Design review of a nanobody against a Thalassovita gene transfer agent protein

The surface covered by the binder lay near the N-terminus of a gene transfer agent protein from Thalassovita. It ran from a helical stretch across a long loop to the start of a strand, and it mixed small hydrophobic side chains with aromatic and acidic ones. The binder was a nanobody (VHH) of 113 residues. All structures and binding effects described here were predicted by computation, not measured in a laboratory.

Target sequence, possibly a single domain of the protein: MTYALTAALQEAIYAQLTSDANLAALVDGVFDALPAGVLPQRYVQIGPEQARARSDKTGAGARHVFEVHVVGRDAGFLPVKQAAARVSDLLVDAPLPMSRGHIVSLRFSQAKATRDRSDDSRRITLRFTAQLYDS

Starting binder: DVQLVESGGGLVQPGGSLRLSCAASESNFRYIAMAWYRQGPGEQRELVAVIWTRGRIAYADSVKGRFTISRDNAKNMVYLLMSNLRPEDTAVYYCNRQPRGPWGQGTQVTVSS

Structure prediction before any mutation:
């Protein structure tokens, strides 16, 4: 197993989250790298990710744990929670097309809501686990 | 397979105007935030203007009130209308998916007497 599936997975997540009209109505942008300077009122950030090899006798596989963050400067958590729910619906058990390899499973693992008092932003951190095969 | 083609640059006098265009090949263009960047001689590439998917717009302080970003989702186009140009606006201008490589070749804007 090589690190090559990480890029394919990141592209697949980005493509999924930038293809949905309902999510586009809830956030101002989806980023896999935050832009310098100005950030919008509400956005999705893809990452970070960790990958561990899960090779077995039947083929090369890897388990990827990645996060998707929904961040906003709204008066409460409801707007970022609504966007996070849509992100989760778009990813859980989704058959995301990949340029290399394929997804065996993609599961929701954890959600955490935090408030950053320094800029009064609210963040929902969604954690997912994807089992990938490189074939 | 994403291609971004910038055009509309040229030589212009101080106080003049130019309109830059960016053609994007992205099929999901209307769901992607788009931005203009510029890079002057010996400088780092910097954000000029951004237009978000829900239509919010932001400008760098140095261009506020002089530059206008817009988009046409039906044609997959982004525009930058530059007015009251100054010599310090001289740069190669790039459009991008805020920012997500690869970059295009850019279009040169030169503001000179």
């Amino acid at each position: 197993m090589t690190y090559a599936l990480t890029a394919a997975l990141q592209e697949a997540i980005y493509a999924q989250l930038t293809s949905d009209a309902n999510l586009a109505a809830l956030v101002d942008g989806v980023f896999d790298a935050l832009p310098a300077g100005v950030l919008p009122q509400r956005y999705v950030q893809i990452g970070p990710e960790q990958a561990r090899a899960r090779s077995d006798k039947t083929g090369a596989g890897a388990r990827h744990v990645f996060e998707v963050h929904v961040v906003g400067r709204d008066a409460g958590f409801l707007p970022v929670k609504q966007a996070a729910a849509r992100v989760s619906d778009l990813l859980v058990d989704a058959p995301l097309p990949m340029s290399r390899g394929h997804i065996v499973s993609l599961r929701f693992s954890q959600a955490k809501a935090t408030r950053d008092r320094s800029d009064d932003s609210r963040r929902i951190t969604l954690r997912f686990t994807a089992q990938l095969y490189d074939s | 397979d994403v291609q971004l083609v910038e055009s509309g640059g040229g030589l212009v006098q101080p106080g003049g105007s130019l309109r830059l265009s960016c053609a994007a090949s992205e099929s999901n263009f209307r769901y992607i935030a788009m931005a203009w960047y510029r890079q002057g001689p010996g400088e780092q590439r910097e954000l000029v203007a951004v237009i978000w998917t829900r239509g919010r717009i932001a400008y760098a302080d140095s261009v506020k009130g002089r530059f206008t970003i817009s988009r046409d989702n039906a044609k997959n186009m982004v525009y930058l209308l530059m007015s009251n140009l100054r010599p310090e606006d001289t740069a190669v201008y790039y459009c991008n998916r805020q920012p997500r490589g690869p970059w295009g070749q850019g279009t040169q804007v030169t503001v000179s007497s």

Residues are numbered sequentially along each chain, not by an antibody scheme. In the starting model, the binder's CDR1 loop lay against target residues T18 to A24, and CDR2 met the region around target D28 and V38. CDR3 reached target E11, Y14, F31, D32 and P35. At each step a script made one or more replacements in the parent, meaning the best design up to that point, and the variant was compared with that parent.

1. Y31→L replaced a CDR1 tyrosine that rested against target T18, S19, D20, A21 and A24. The leucine form of the binder was predicted to grip the target less tightly, and the parent was kept. The variant could not be placed on the target reliably, so its contacts were unknown. Leucine may have been too short to cover a patch that the flat tyrosine ring spanned.

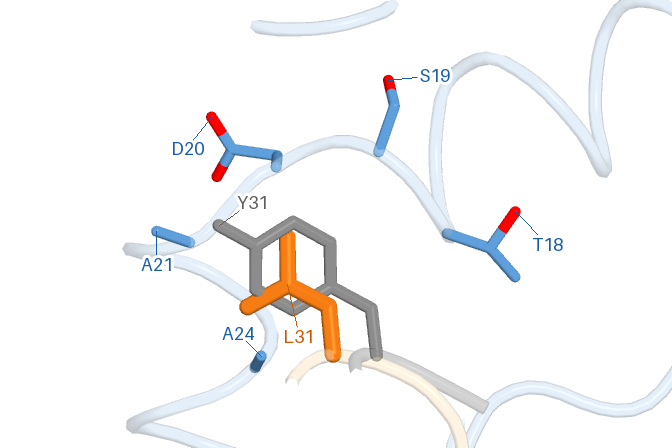
Binder Y31→L is shown with the old side chain in gray, the new one in orange, and target T18, S19, D20, A21 and A24 in blue. Dashes in these pictures mark polar contacts in a single prediction; the discussion ignores those that don't recur across predictions.

2. Y31→I put a β-branched side chain in place of the same tyrosine, over target T18 to A21 and A24. This replacement tended to worsen predicted binding greatly, and it was dropped. Again there was no dependable model of the complex. Isoleucine shares leucine's short reach, and its branching next to the backbone may also have disturbed CDR1.

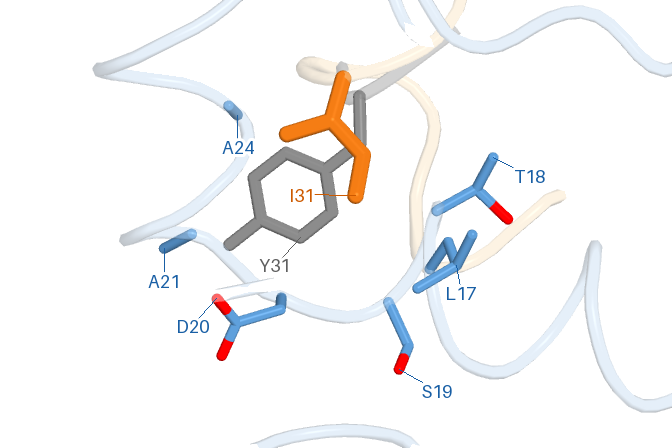
Binder Y31→I is shown beside target L17, T18, S19, D20, A21 and A24.

3. R54→P removed a CDR2 arginine that touched target A25 and V27 and formed a salt bridge with target D28, while lying near the positive charge of target R42. The variant seemed, by prediction, to bind less strongly than the parent, which stayed in place. Its position on the target was uncertain. Proline restricts the backbone and has no amide hydrogen, so it may have distorted this turn of CDR2.

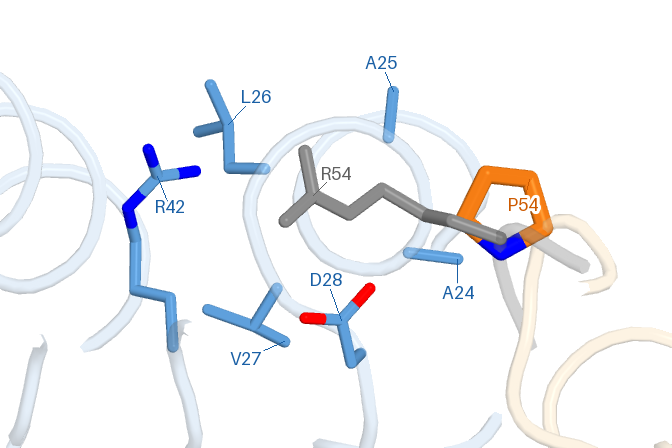
Binder R54→P is laid onto the parent's pose, near target A24 to D28 and R42.

4. W52→H changed the CDR2 tryptophan that lay against target D28, V38, L39 and P40. The modeling suggested that histidine loosened binding relative to the parent, and the tryptophan was retained. No trustworthy pose emerged, but a small polar ring was probably a poor partner for the hydrophobic side chains of target V38 to P40.

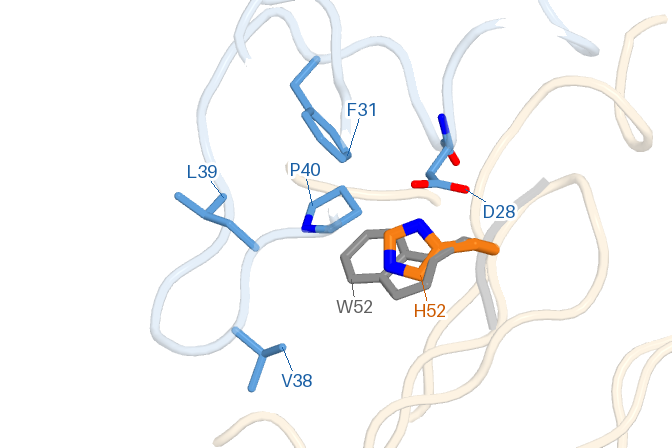
Binder W52→H is laid onto the parent's pose, with target D28, F31, V38, L39 and P40.

5. P99→F replaced a CDR3 proline that touched target P35. In predicted binding, the advantage went to the variant by a wide margin, and it became the parent. F99 lay against target F31, L34, P35 and V38, which suggested that the ring covered a hydrophobic surface the proline had left mostly bare. Elsewhere, binder A33 met target F31, binder R56 formed a salt bridge with target D28, and binder Q98 gained a hydrogen bond to target Y14. Binder A58 lost contact with target V38, as did Q98 with target P35. Some of the gain may have come from this wider resettling.

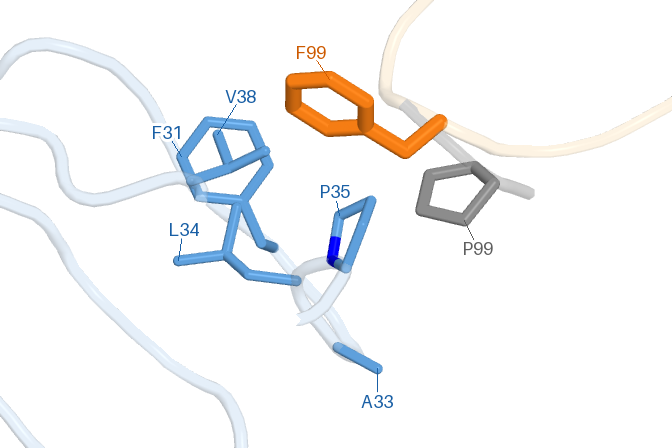
Binder P99→F is shown with target F31, A33, L34, P35 and V38.

6. Y31→S shortened the CDR1 tyrosine, which in this parent covered target T18, S19, A21 and A24. The serine form was predicted to hold the target less tightly and was set aside. S31 only grazed target T18, D20, A21 and A24. A hydroxyl without the ring that carried it apparently offered too little surface to this patch.

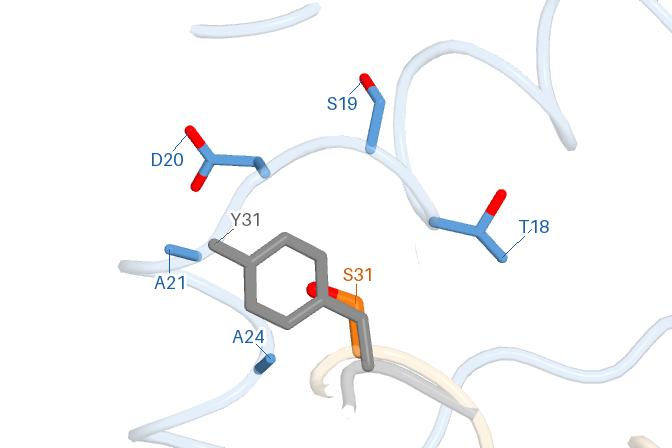
Binder Y31→S is shown against target T18 to A21 and A24.

7. R54→L exchanged an arginine that now touched target L26 and V27, still paired with target D28 and still lay near target R42. The replacement tended to improve computed binding and was carried forward along with F99. L54 fitted against target A25, V27 and D28, so a medium-sized aliphatic side chain seemed to suit this largely nonpolar spot. The lost salt bridge may have been dispensable because binder R56 also paired with target D28. R56 now pressed against that aspartate as well, although it came near target R42 in turn. Binder L47, in the framework, picked up a contact with target V38 as F99 lost its own.

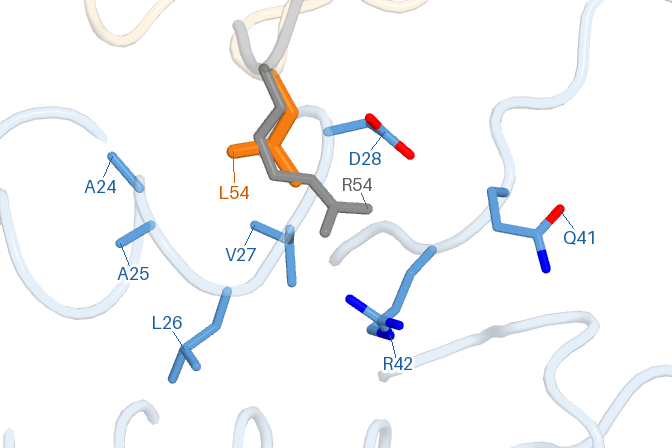
Binder R54→L is shown with target A24 to D28, Q41 and R42.

8. W52→F reduced the tryptophan, which by now contacted target D28, F31, L34, V38 and P40. In the prediction, the variant appeared to bind about as strongly as the parent, so the parent stood. F52 kept those contacts except the one with target L34. Target V38 was met by binder F99 in place of L47, binder L54 left target D28, and binder R56 was no longer close to target R42. Taken with the histidine result, this suggested that the position needed a hydrophobic ring, though not necessarily an indole.

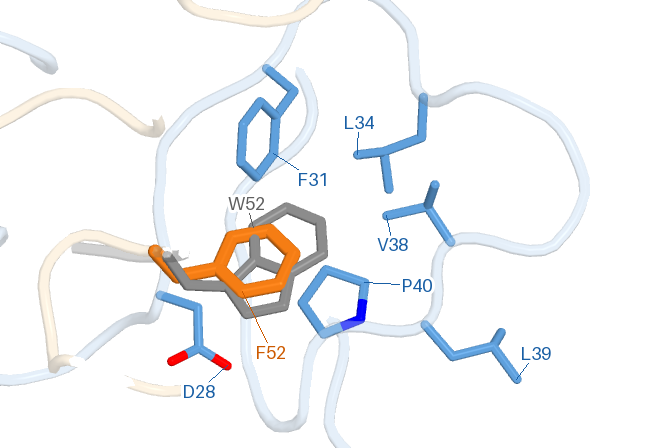
Binder W52→F is shown among target D28, F31, L34, V38, L39 and P40.

9. Y31→R put a long, charged side chain where tyrosine lay across target T18 to A21 and A24. The modeled complex suggested looser binding than the parent's, and the replacement was not adopted. R31 touched only target A21 and A24. Nearby, binder N28 gained a hydrogen bond to the backbone of target T18 and lost contact with target S19. In this parent, the flexible arginine seemed to cover too little of the patch.

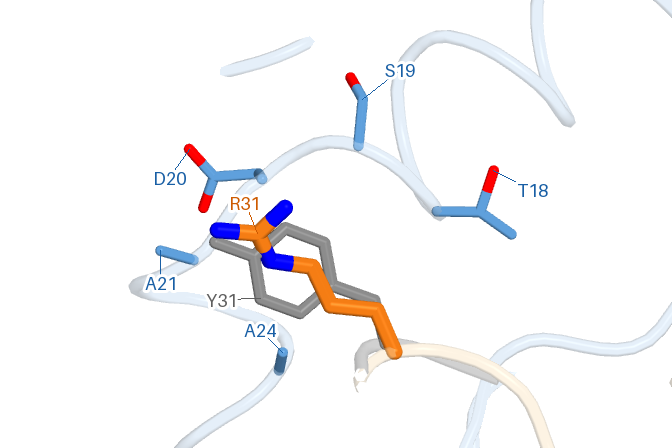
Binder Y31→R is shown beside target T18 to A21 and A24.

10. R100→M neutralized a CDR3 arginine that formed salt bridges with target E11 and D32, hydrogen-bonded to target Y14, and leaned on both Y14 and D32. Predicted binding favored the parent heavily, and the arginine stayed. M100 made no stable contact with the target. Binder W52 also lost target L34, and binder R56 eased away from target D28 and R42, while F99 regained target V38. Methionine is long and flexible but cannot pair with carboxylates, which probably accounted for the loss.

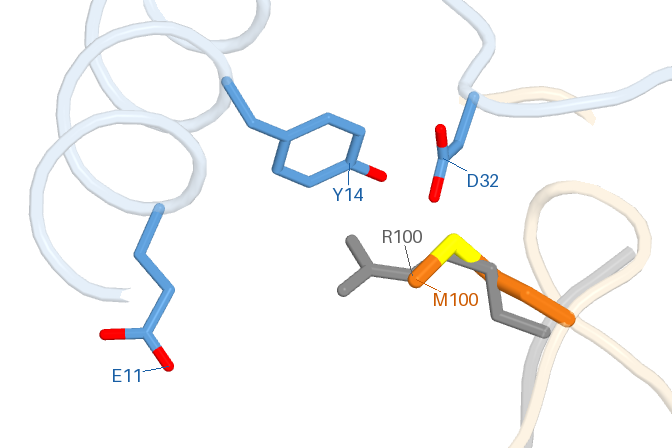
Binder R100→M is shown with target E11, Y14 and D32.

11. R56→L replaced the CDR2 arginine that lay against target D28 and Q41, salt-bridged to D28 and close to target R42. The leucine form was predicted to grip far less tightly and was discarded. Its pose was too uncertain for contacts to be read. The pairing with target D28 was probably worth much more than any relief from the neighboring positive charge.

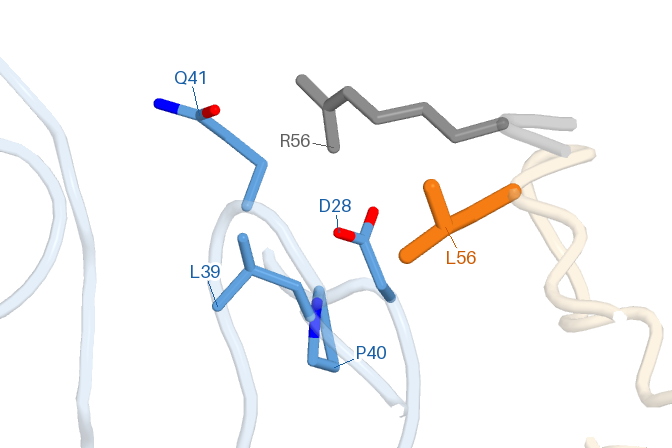
Binder R56→L is shown near target D28, L39, P40 and Q41.

12. R56→K kept the positive charge at the position where arginine met target D28 and Q41. This replacement tended to worsen modeled binding sharply, and the parent was unchanged. K56 made only glancing contact with those residues, so charge alone appeared insufficient. Arginine's extra reach and broad guanidinium group, able to donate several hydrogen bonds, were the likely requirement.

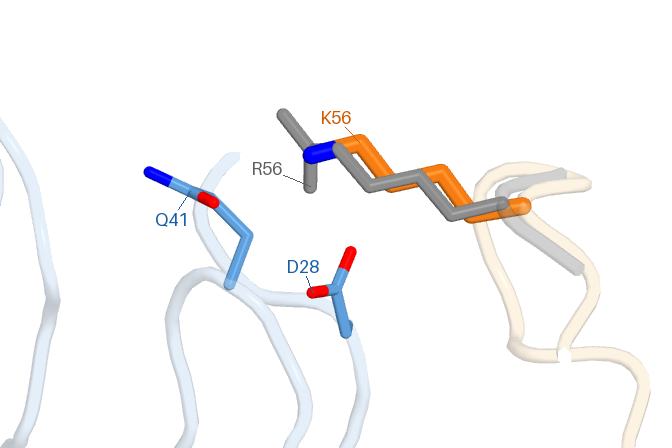
Binder R56→K is shown with target D28 and Q41.

13. L54→F enlarged the leucine that sat against target A25, V27 and D28. The variant was predicted to bind much less strongly than the parent, and leucine was kept. F54 lay on target A24 and A25, away from V27 and D28. Binder T53 gained a hydrogen bond to the backbone of target A24, but W52 lost target L34 and R56 drew back from target D28 and R42. The ring may have been too bulky for the leucine's site, shifting the rest of CDR2.

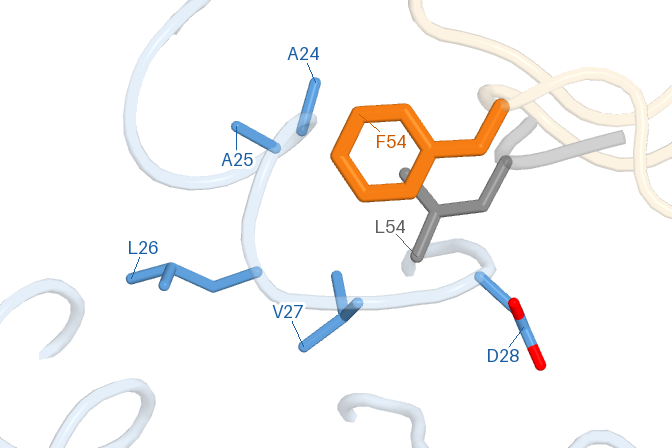
Binder L54→F is shown beside target A24 to D28.

14. Q98→N shortened a CDR3 glutamine that hydrogen-bonded to target Y14 and the backbone of target V30 while resting on target F31. The modeled complex suggested that asparagine tightened binding, and the variant became the parent. N98 made the same interactions, so the contacts did not explain the gain. One possibility was that the shorter amide gave up less freedom of movement in forming them.

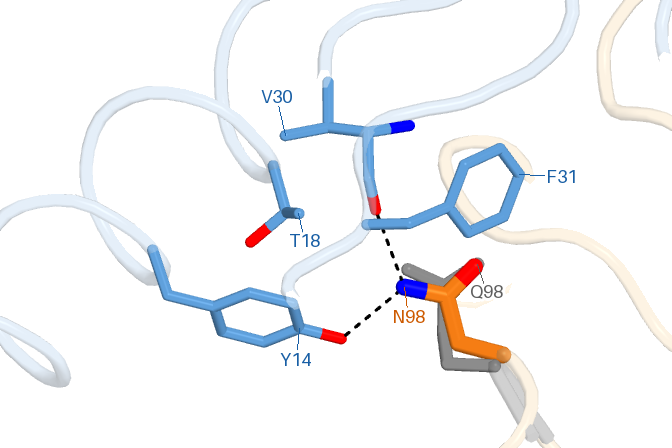
Binder Q98→N is shown with target Y14, T18, V30 and F31.

15. I32→L/T53→V/A58→W changed CDR1 and CDR2 together. Binder I32 had only brushed target Y14 and T18, and A58 had no lasting contact. T53 had lain against target D28, with side-chain hydrogen bonds to the backbone of target V27 and D28 and a main-chain hydrogen bond to D28. The advantage in predicted binding went to the variant, and all three replacements were carried forward. L32 settled against target T18, and W58 reached target V38. V53 gave up the hydroxyl's bonds but kept the main-chain one, and it touched target A24, D28 and G29. Added nonpolar contact plausibly helped, but none of the replacements was tried alone, so none could be credited individually.

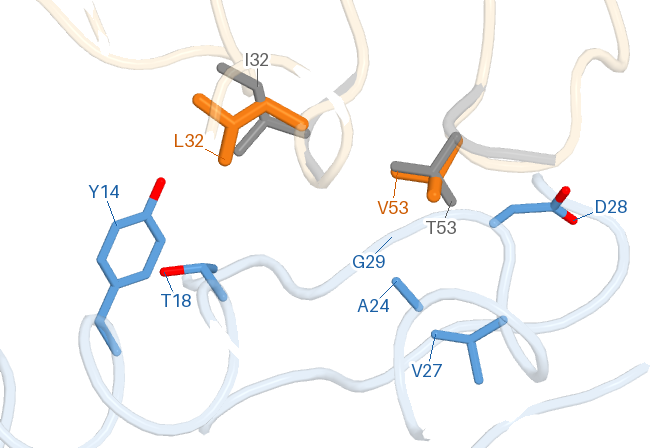
Binder I32→L/T53→V is shown with target Y14, T18, A24, V27, D28 and G29.

16. Y31→R was made again in the updated parent, where tyrosine still covered target T18 to A21 and A24. The arginine form was predicted to grip the target about as tightly, and the parent was retained. R31 touched target S19 and A24 and hydrogen-bonded to the backbone of S19. That bond, absent in step 9, may have made up for the lost ring. The parent had changed in the meantime, including at adjacent binder position 32, so the cost of this replacement appeared to depend on its surroundings.

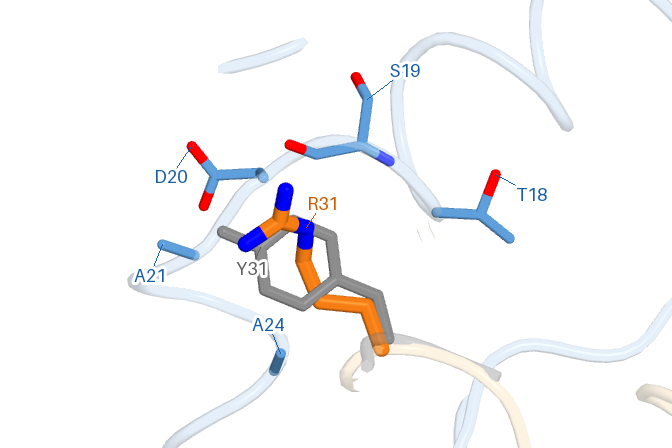
Binder Y31→R is shown with target T18, S19, D20, A21 and A24.

The best design overall came from step 15 and carried I32→L/T53→V/R54→L/A58→W/Q98→N/P99→F. It was predicted to bind far better than the starting binder, and its interface was modeled with confidence.

Final binder: DVQLVESGGGLVQPGGSLRLSCAASESNFRYLAMAWYRQGPGEQRELVAVIWVLGRIWYADSVKGRFTISRDNAKNMVYLLMSNLRPEDTAVYYCNRNFRGPWGQGTQVTVSS

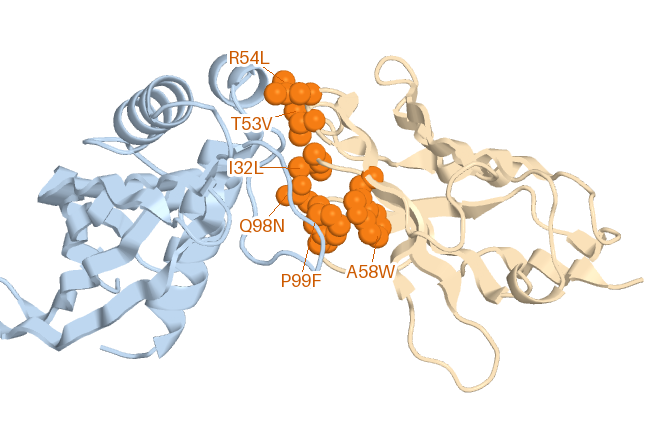
The whole final complex is shown with the target in pale blue, the binder in pale orange, and the side chains that differ from the start as orange spheres.

Taken together, the predictions favored a binder that covered the target's hydrophobic loop and met its acidic residues with arginines. Binder R100 paired with target E11 and D32, and binder R56 with target D28. The surface formed by target F31, L34, P35, V38 and P40 favored hydrophobic rings: phenylalanine at binder position 99, and tryptophan or phenylalanine at 52. Leucine was the best residue tried at binder position 54, against target A25 and V27. Asparagine was preferred to glutamine at 98, where it bonded to target Y14 and the backbone of target V30. Tyrosine at binder position 31 gave broad coverage of the patch from target T18 to A24, and arginine matched it only in the later parent. Binder L32, V53 and W58 were supported only as a set.

The predictions weighed most heavily against methionine at binder position 100, leucine or even lysine at 56, phenylalanine at 54 and isoleucine at 31. They also disfavored leucine or serine at 31, the polar ring of histidine at 52, and proline at 54.